# Fitting a minibinder to a peptidoglycan binding-like domain

The binder covers a target surface made of helices and their adjoining loops, where nonpolar side chains lie among charged and polar ones. The target is a peptidoglycan binding-like domain-containing protein from Paracoccaceae, possibly just one domain of it, and the binder is a helical miniprotein of 79 residues. Nothing is measured in a lab: all structures and outcomes come from computer predictions of the interface.

Target sequence: MINRRNILISAPAALLCAHAATAQSAGVTVEEVRAVFEQRDRGTRMMAQRGLQGEGYYTGPIDGAWGPGTAEAYRKLIASPRYQRHASGWTWSREAQVIDTLLFLNSDAFL

Starting binder sequence: MAEGRALLRRALRMLRSERFLEAFYEAFGPSGEARRELRRMKERMRRGASPEDYIEFLLAVREFKLRLMELIRRRRAAQ

A model of the two together, with the target as the first chain:
């Protein structure tokens, strides 16, 4: 039962952090996803496209190439209620959030 | 770090386990113990793994999902 002391240490910072956290809640962008996508090997890029295809967002070739179809599929994913429900609780690094988005339909969609 | 590599190996062992697959299949909705264990492992990976190890973990979760879907299909066919 260390909670009261930890809470008291955090209480003033918690009030300030609550306001600051709201200012930093901008969502992952398609351009951020593209940047990480293009840094992956071809197999991983194709697996990301397969996830988008499986959900019905992507109908193009599974070739690992980023084109307008892949970008549009990620726009649909990011806008979707299922994605937004999972993403609303993300508090870790932006890099991890972008990776979570890249492979969301490969992993987080059923968690 | 060395903990990150050990963590990935542990995660992959769990995801490849037939016992874990069966436990996940038999879980009672989103609050099943196997599902909670997978969520806890993911959280540990997010905090402690390199980006490359985390990507490998997420791809392994995909393979686990495919195995689960095949198990569901087989159980439906068997009635």
């Amino acid at each position: 039962m260390i909670n009261r002391r930890n809470i008291l240490i955090s209480a003033p910072a918690a009030l300030l952090c609550a306001h600051a956290a709201t200012a930093q809640s901008a969502g992952v962008t398609v351009e951020e996803v593209r940047a990480v996508f293009e840094q992956r090997d071809r197999g991983t890029r194709m697996m990301a496209q397969r996830g988008l295809q499986g959900e019905g967002y992507y109908t193009g070739p599974i070739d690992g190439a980023w084109g307008p179809g892949t970008a549009e599929a990620y726009r649909k994913l990011i806008a979707s209620p299922r994605y937004q429900r999972h993403a609303s609780g993300w508090t870790w690094s932006r890099e991890a959030q972008v990776i979570d988005t890249l492979l969301f339909l490969n992993s987080d969609a059923f968690l | 770090m060395a903990e990150g590599r050990a963590l990935l190996r542990r995660a992959l062992r769990m995801l490849r386990s037939e016992r874990f697959l069966e436990a996940f299949y038999e879980a009672f909705g989103p609050s099943g113990e196997a599902r909670r264990e997978l969520r806890r492992m993911k959280e540990r990976m997010r905090r402690g793994a390199s980006p490359e190890d985390y990507i490998e973990f997420l791809l392994a979760v995909r393979e686990f999902k495919l195995r689960l879907m095949e198990l569901i299909r087989r159980r439906r066919a068997a009635q």

Each mutant is made from the running best, initially the starting binder, and compared with it. Replacements are always in the binder.

## The target's tail and the adjoining helix

What does K65L, in the binder's fourth helix, do? The mutant comes out far behind in the prediction. Binder K65 lies against F110 in the target's C-terminal tail, and with leucine the binder cannot be placed reliably, so its new contacts are unknown. Lysine may suit this spot because its long chain can cover a ring while its charge stays in water.

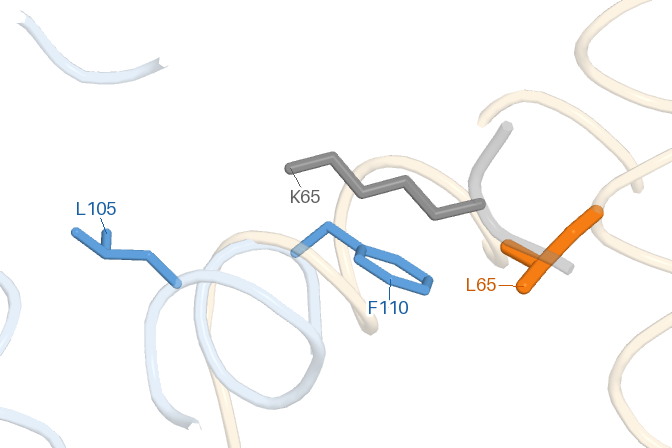
K65L overlaid on the earlier design's pose, with the old side chain gray, the new one orange, and target L105 and F110 blue. Dashes in these pictures mark polar contacts in a single prediction; the text goes by what most predictions agree on, which may be fewer bonds.

How does L38F, in the third helix, fare? It is computed to be favorable and becomes the running best. Like the leucine, the phenylalanine touches target L111, and its larger ring plausibly covers that nonpolar side chain better. Nearby contacts also shift: binder F24 moves from target F110 to L111, and binder F64 leaves F110.

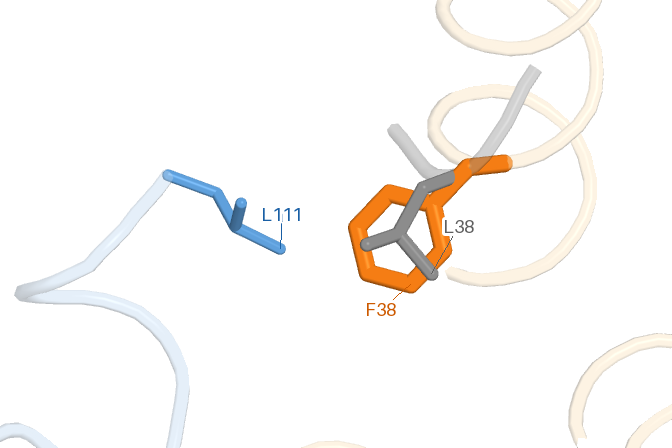
L38F beside target L111.

What follows from pairing G48Q, at the end of the third helix, with L58Q in the fourth? The pair is expected to reduce affinity greatly. Binder G48 has no consistent target partner, whereas L58 nestles against target I99, L103 and S107. No dependable complex emerges. A polar amide among those mostly nonpolar neighbors is a likely cost, although the glycine replacement may contribute.

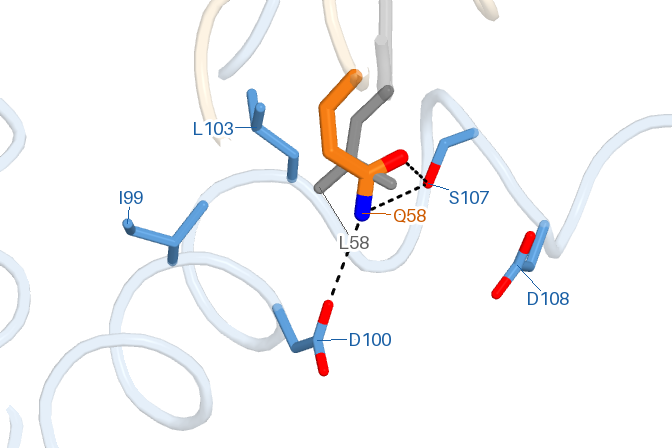
L58Q among target I99, D100, L103, S107 and D108.

What happens with L59I, in the fourth helix? This mutant falls behind in the prediction. In the running best, L59 reaches target M47 and L103; isoleucine keeps only M47, and binder R46 loses its salt bridge to target D108. Since the isomers are similarly nonpolar, isoleucine's branch next to the backbone probably explains the poorer fit.

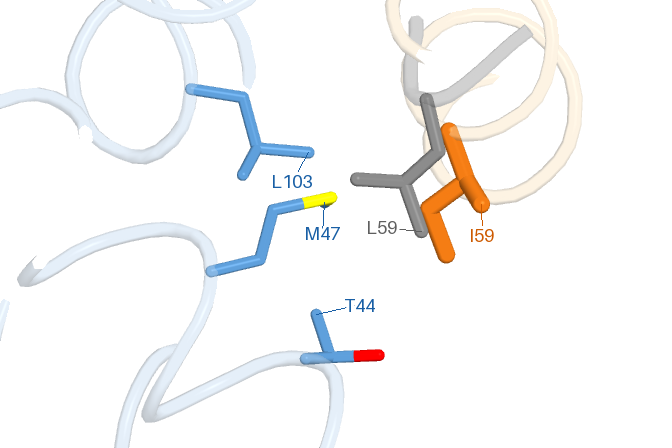
L59I with target T44, M47 and L103.

How do L58V and K65M, both in the fourth helix, work together? They are computed to be strongly unfavorable. Binder L58 normally meets target I99, L103 and S107, and binder K65 meets target F110, but the mutant's placement is too uncertain to trace contacts. Valine is shorter and methionine lacks the charge, so either or both could be responsible.

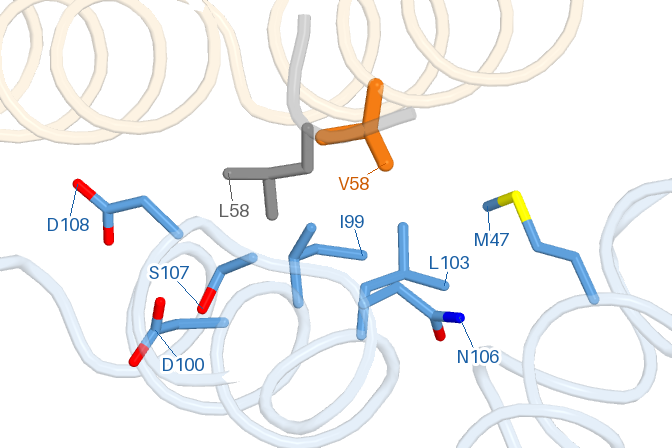
L58V near target M47, I99, L103 and S107.

## The target's aspartates and the nonpolar patch beside them

What is the effect of R46Q, in the third helix? It is expected to reduce affinity. Binder R46 rests on target W92 and forms salt bridges with target D100 and D108. Glutamine still touches W92 and hydrogen-bonds to W92 and D100, but these neutral interactions apparently do not repay the lost charge pairing in this setting.

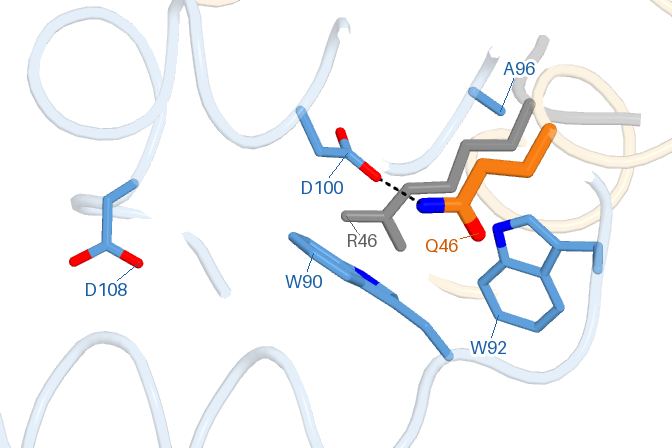
R46Q with target W92, D100 and D108.

Where does L58I, in the fourth helix, leave the binder? It lands far behind in the prediction. Isoleucine retains the contact with target L103 but gives up I99 and S107, and binder R46 loses its salt bridges to target D100 and D108. Size and nonpolar character are essentially unchanged, which suggests that this site depends on leucine's particular shape.

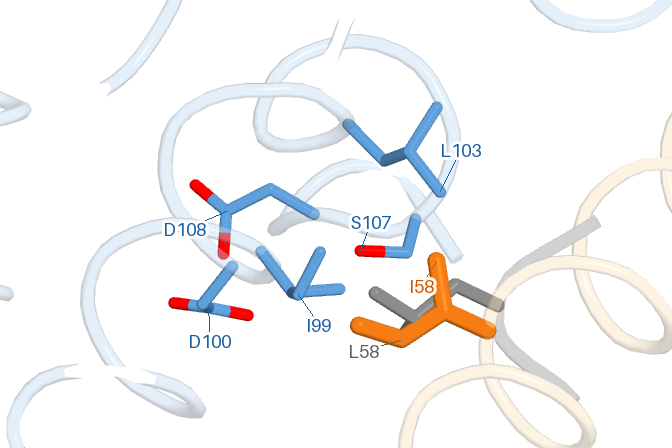
L58I alongside target I99, D100, L103, S107 and D108.

And L58T, at the same position? A large reduction in affinity is expected. Leucine's packing against target I99, L103 and S107 gives way to a complex with no trustworthy arrangement. Threonine branches next to the backbone, as isoleucine does, and is also shorter and more polar, so it probably fills the site poorly.

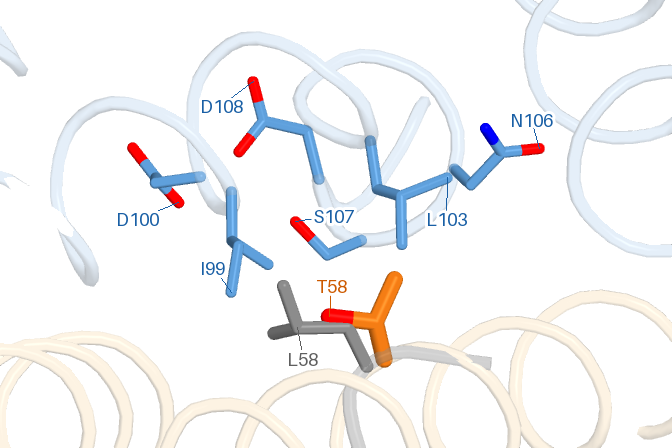
L58T amid target I99, L103, N106 and S107.

What comes of E52R with L59M, both in the fourth helix? The combination is computed to be highly unfavorable. Binder E52 forms a salt bridge with target R40, and binder L59 touches target M47 and L103; the mutant's contacts cannot be read reliably. Arginine could repel R40, and flexible methionine could fit less snugly, but their effects are not separated.

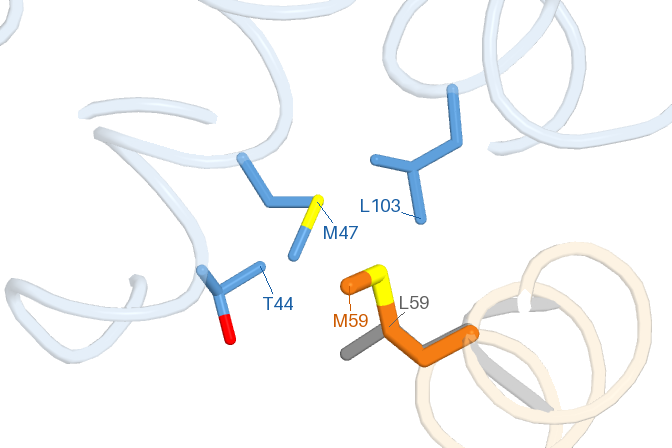
L59M overlaid on the earlier design's pose, near target T44, M47 and L103.

What comes of R46V, in the third helix, with Y54L in the fourth? The mutant comes out ahead in the prediction, and both replacements join L38F in the running best. Valine keeps the contact with target W92 while giving up arginine's salt bridges. Leucine keeps target I99 and trades tyrosine's packing and hydrogen bond with target D100 for contact with A96.

Around them, binder K42 gains a salt bridge to target D100, binder E43 a hydrogen bond to target W92, and binder P51 a contact with target I99. The smaller side chains may let the surfaces settle together while K42 takes over the charge pairing, a compensation not seen with R46Q. Neither replacement can be credited alone.

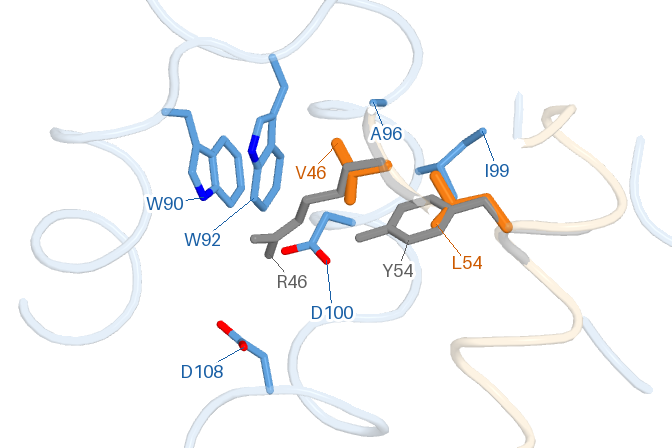
R46V and Y54L with target W92, A96, I99, D100 and D108.

How does the fourth helix respond to L54Y together with L58F? Affinity is expected to drop sharply. Binder L54 touches target A96 and I99, and binder L58 touches target I99, L103 and S107, but the mutant finds no convincing position. The rings may crowd this shared patch. Restoring tyrosine also undoes part of the preceding pair, so the cause is ambiguous.

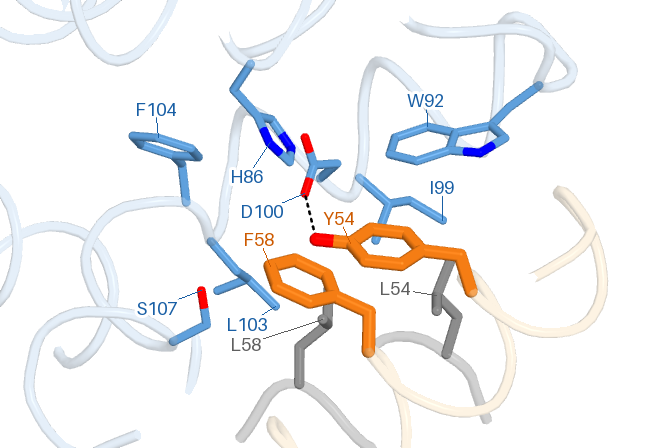
L58F and L54Y near target W92, I99, D100, L103 and S107.

## The tryptophan loop and the edges of the interface

What do F24M, in the second helix, and R47L, in the third, do together? They put the mutant far behind in the prediction. Position 24 switches from target L111 to F110. Binder R47 hydrogen-bonds to target T91, whereas leucine cannot form that side-chain bond and finds no lasting partner. Weaker anchoring at either loop could account for the loss.

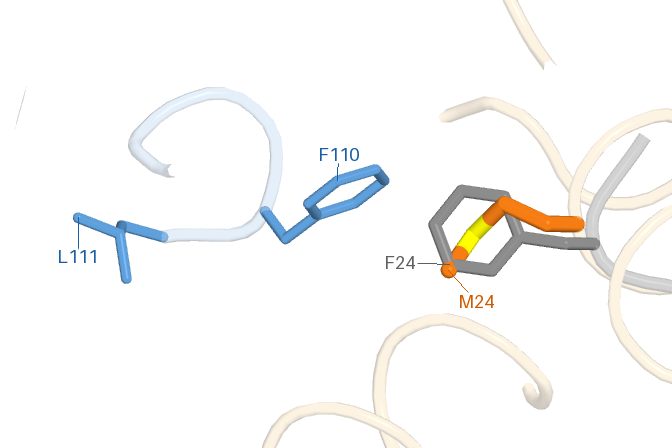
F24M beside target F110 and L111.

What about R47F alone, in the third helix? It is computed to be unfavorable. The hydrogen bond to target T91 is exchanged for ring contact with target W92. Meanwhile binder E43 loses its hydrogen bond to W92, and binder P51 parts from target I99. The new nonpolar contact seems to be worth less than the interactions it displaces.

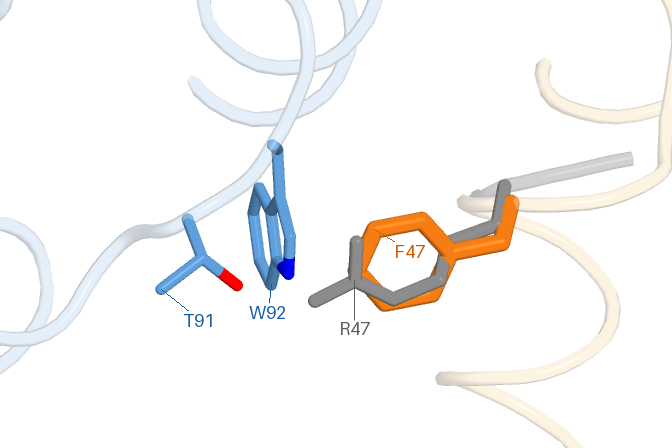
R47F next to target T91 and W92.

How do P51G and V61P, at the start and middle of the fourth helix, fare? The pair is expected to reduce affinity substantially. Binder P51 sits against target E95 and I99, and binder V61 against target S107; the mutant has no well-defined docking. Glycine removes a packing surface and loosens the backbone, while a mid-helix proline interrupts backbone hydrogen bonding. Either could unsettle this helix.

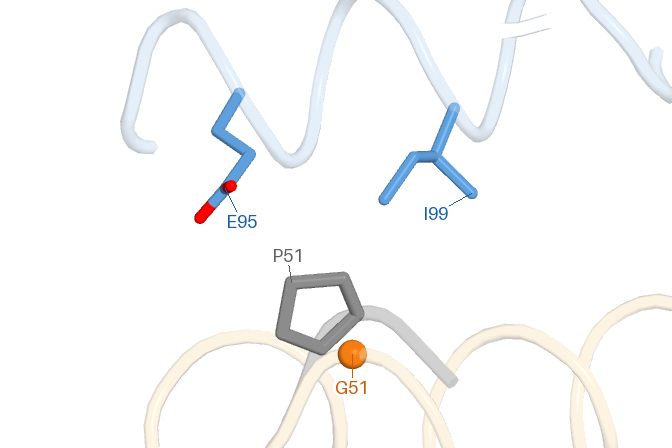
P51G overlaid on the earlier design's pose, with target E95 and I99.

What does V46W, in the third helix, bring? The result is computed to be strongly unfavorable. Tryptophan keeps valine's contact with target W92 and adds D100, while binder R35 hydrogen-bonds to the backbone of target F110 and binder L68 touches that residue. However, binder E43, P51 and L59 lose their contacts with target W92, I99 and L103, respectively. The bulky ring may tilt the binder away from the central patch.

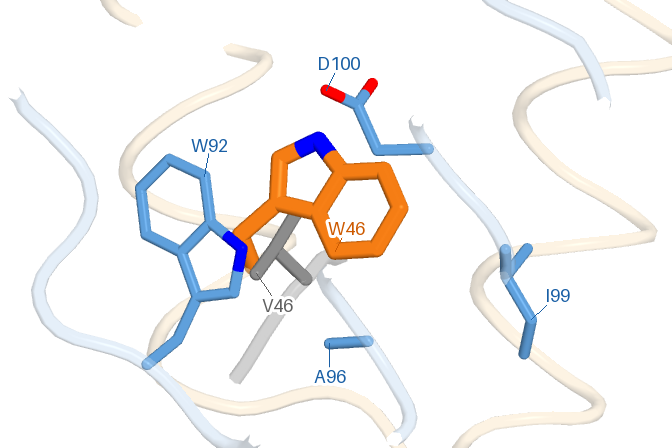
V46W with target W92, A96, I99 and D100.

## The target's helical face and its flanks

What results from F38L, in the third helix, plus L54F in the fourth? The mutant comes out about level in the prediction, and the running best stays. Position 38 still touches target L111, and position 54 still touches target A96 and I99. Binder L59 gains target T44, while binder P51 loses target I99. Both replacements may be neutral here, or a gain at 54 may offset the reversal of L38F.

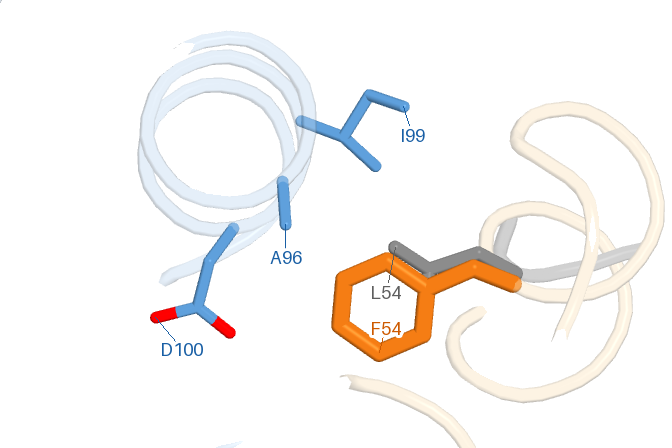
L54F beside target A96, I99 and D100.

How does L58D, in the fourth helix, compare? It trails the running best by a wide margin in the prediction. Leucine fits against target I99, L103 and S107, while the aspartate mutant yields no credible binding geometry. Burying a negative charge there is probably costly, and nearby target D100 could add repulsion.

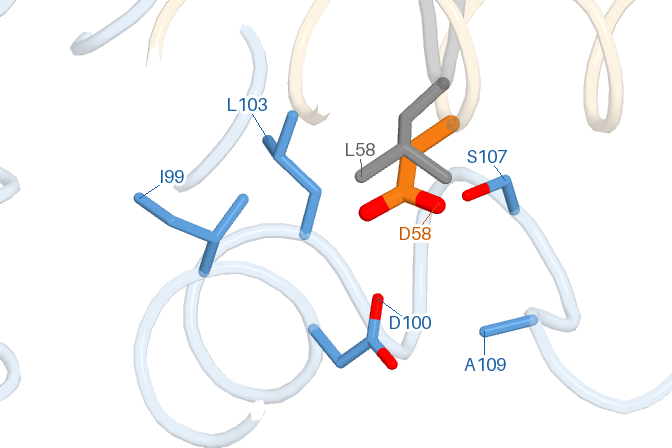
L58D among target I99, D100, L103 and S107.

What is the effect of E43K, in the third helix, with R62M in the fourth? Together they are expected to reduce affinity greatly. Binder E43 hydrogen-bonds to target W92, and binder R62 lies along target M47 and N106; where the mutant sits is unclear. Lysine cannot accept a hydrogen bond as glutamate does, and methionine lacks arginine's reach and polar tip, but the share of each is unknown.

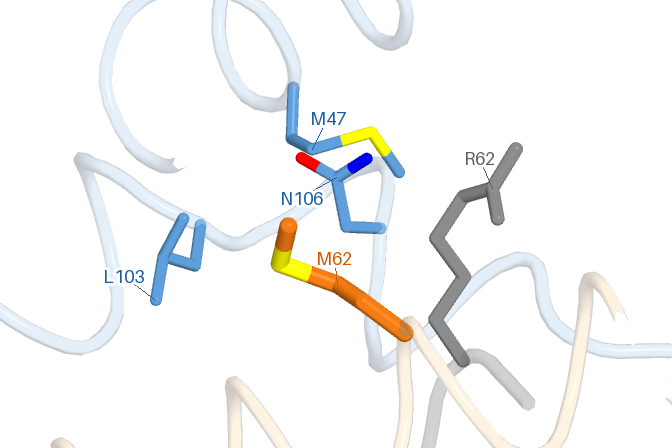
R62M near target M47, L103 and N106.

## The whole interface

The overall best design carries L38F, R46V and Y54L. It comes out far ahead of the start in the prediction, with a confidently modelled interface.

Final binder sequence: MAEGRALLRRALRMLRSERFLEAFYEAFGPSGEARREFRRMKERMVRGASPEDLIEFLLAVREFKLRLMELIRRRRAAQ

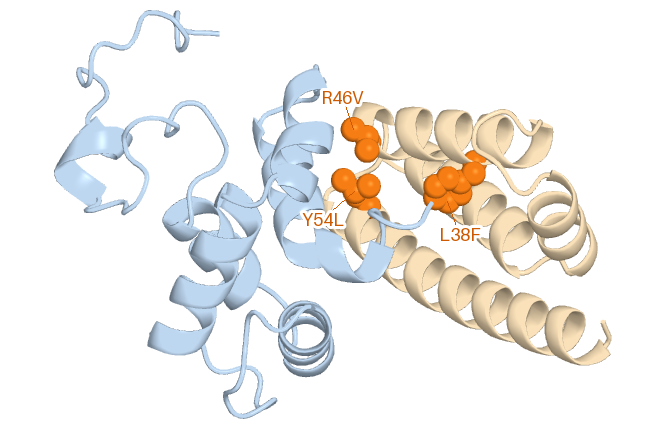
The final complex, with the target pale blue, the binder pale orange and the side chains that differ from the start as orange spheres.

The predictions favor a closely shaped nonpolar center. Above all, binder position 58 calls for leucine against target I99, L103 and S107, since isoleucine, threonine and aspartate each fall far behind on their own. Leucine also outdoes isoleucine at binder 59, against target M47 and L103. Binder V46 and L54 are favored as a pair against target W92, A96 and I99, and phenylalanine at binder 38 suits target L111, although leucine there keeps level when paired with binder F54.

Around this center, the favored design keeps long, charged side chains: binder K42 for target D100 and D108, binder E43 for target W92, binder R47 for target T91, and binder K65 along the tail. Of these, only R47 and K65 are tested individually. The predictions argue against a large ring at binder 46, phenylalanine at 47, leucine at 65, and polarity or branching next to the backbone at 58. On the weaker evidence of paired replacements, they also favor keeping binder F24, E43, E52 and R62, and introducing no glycine or proline into the fourth helix.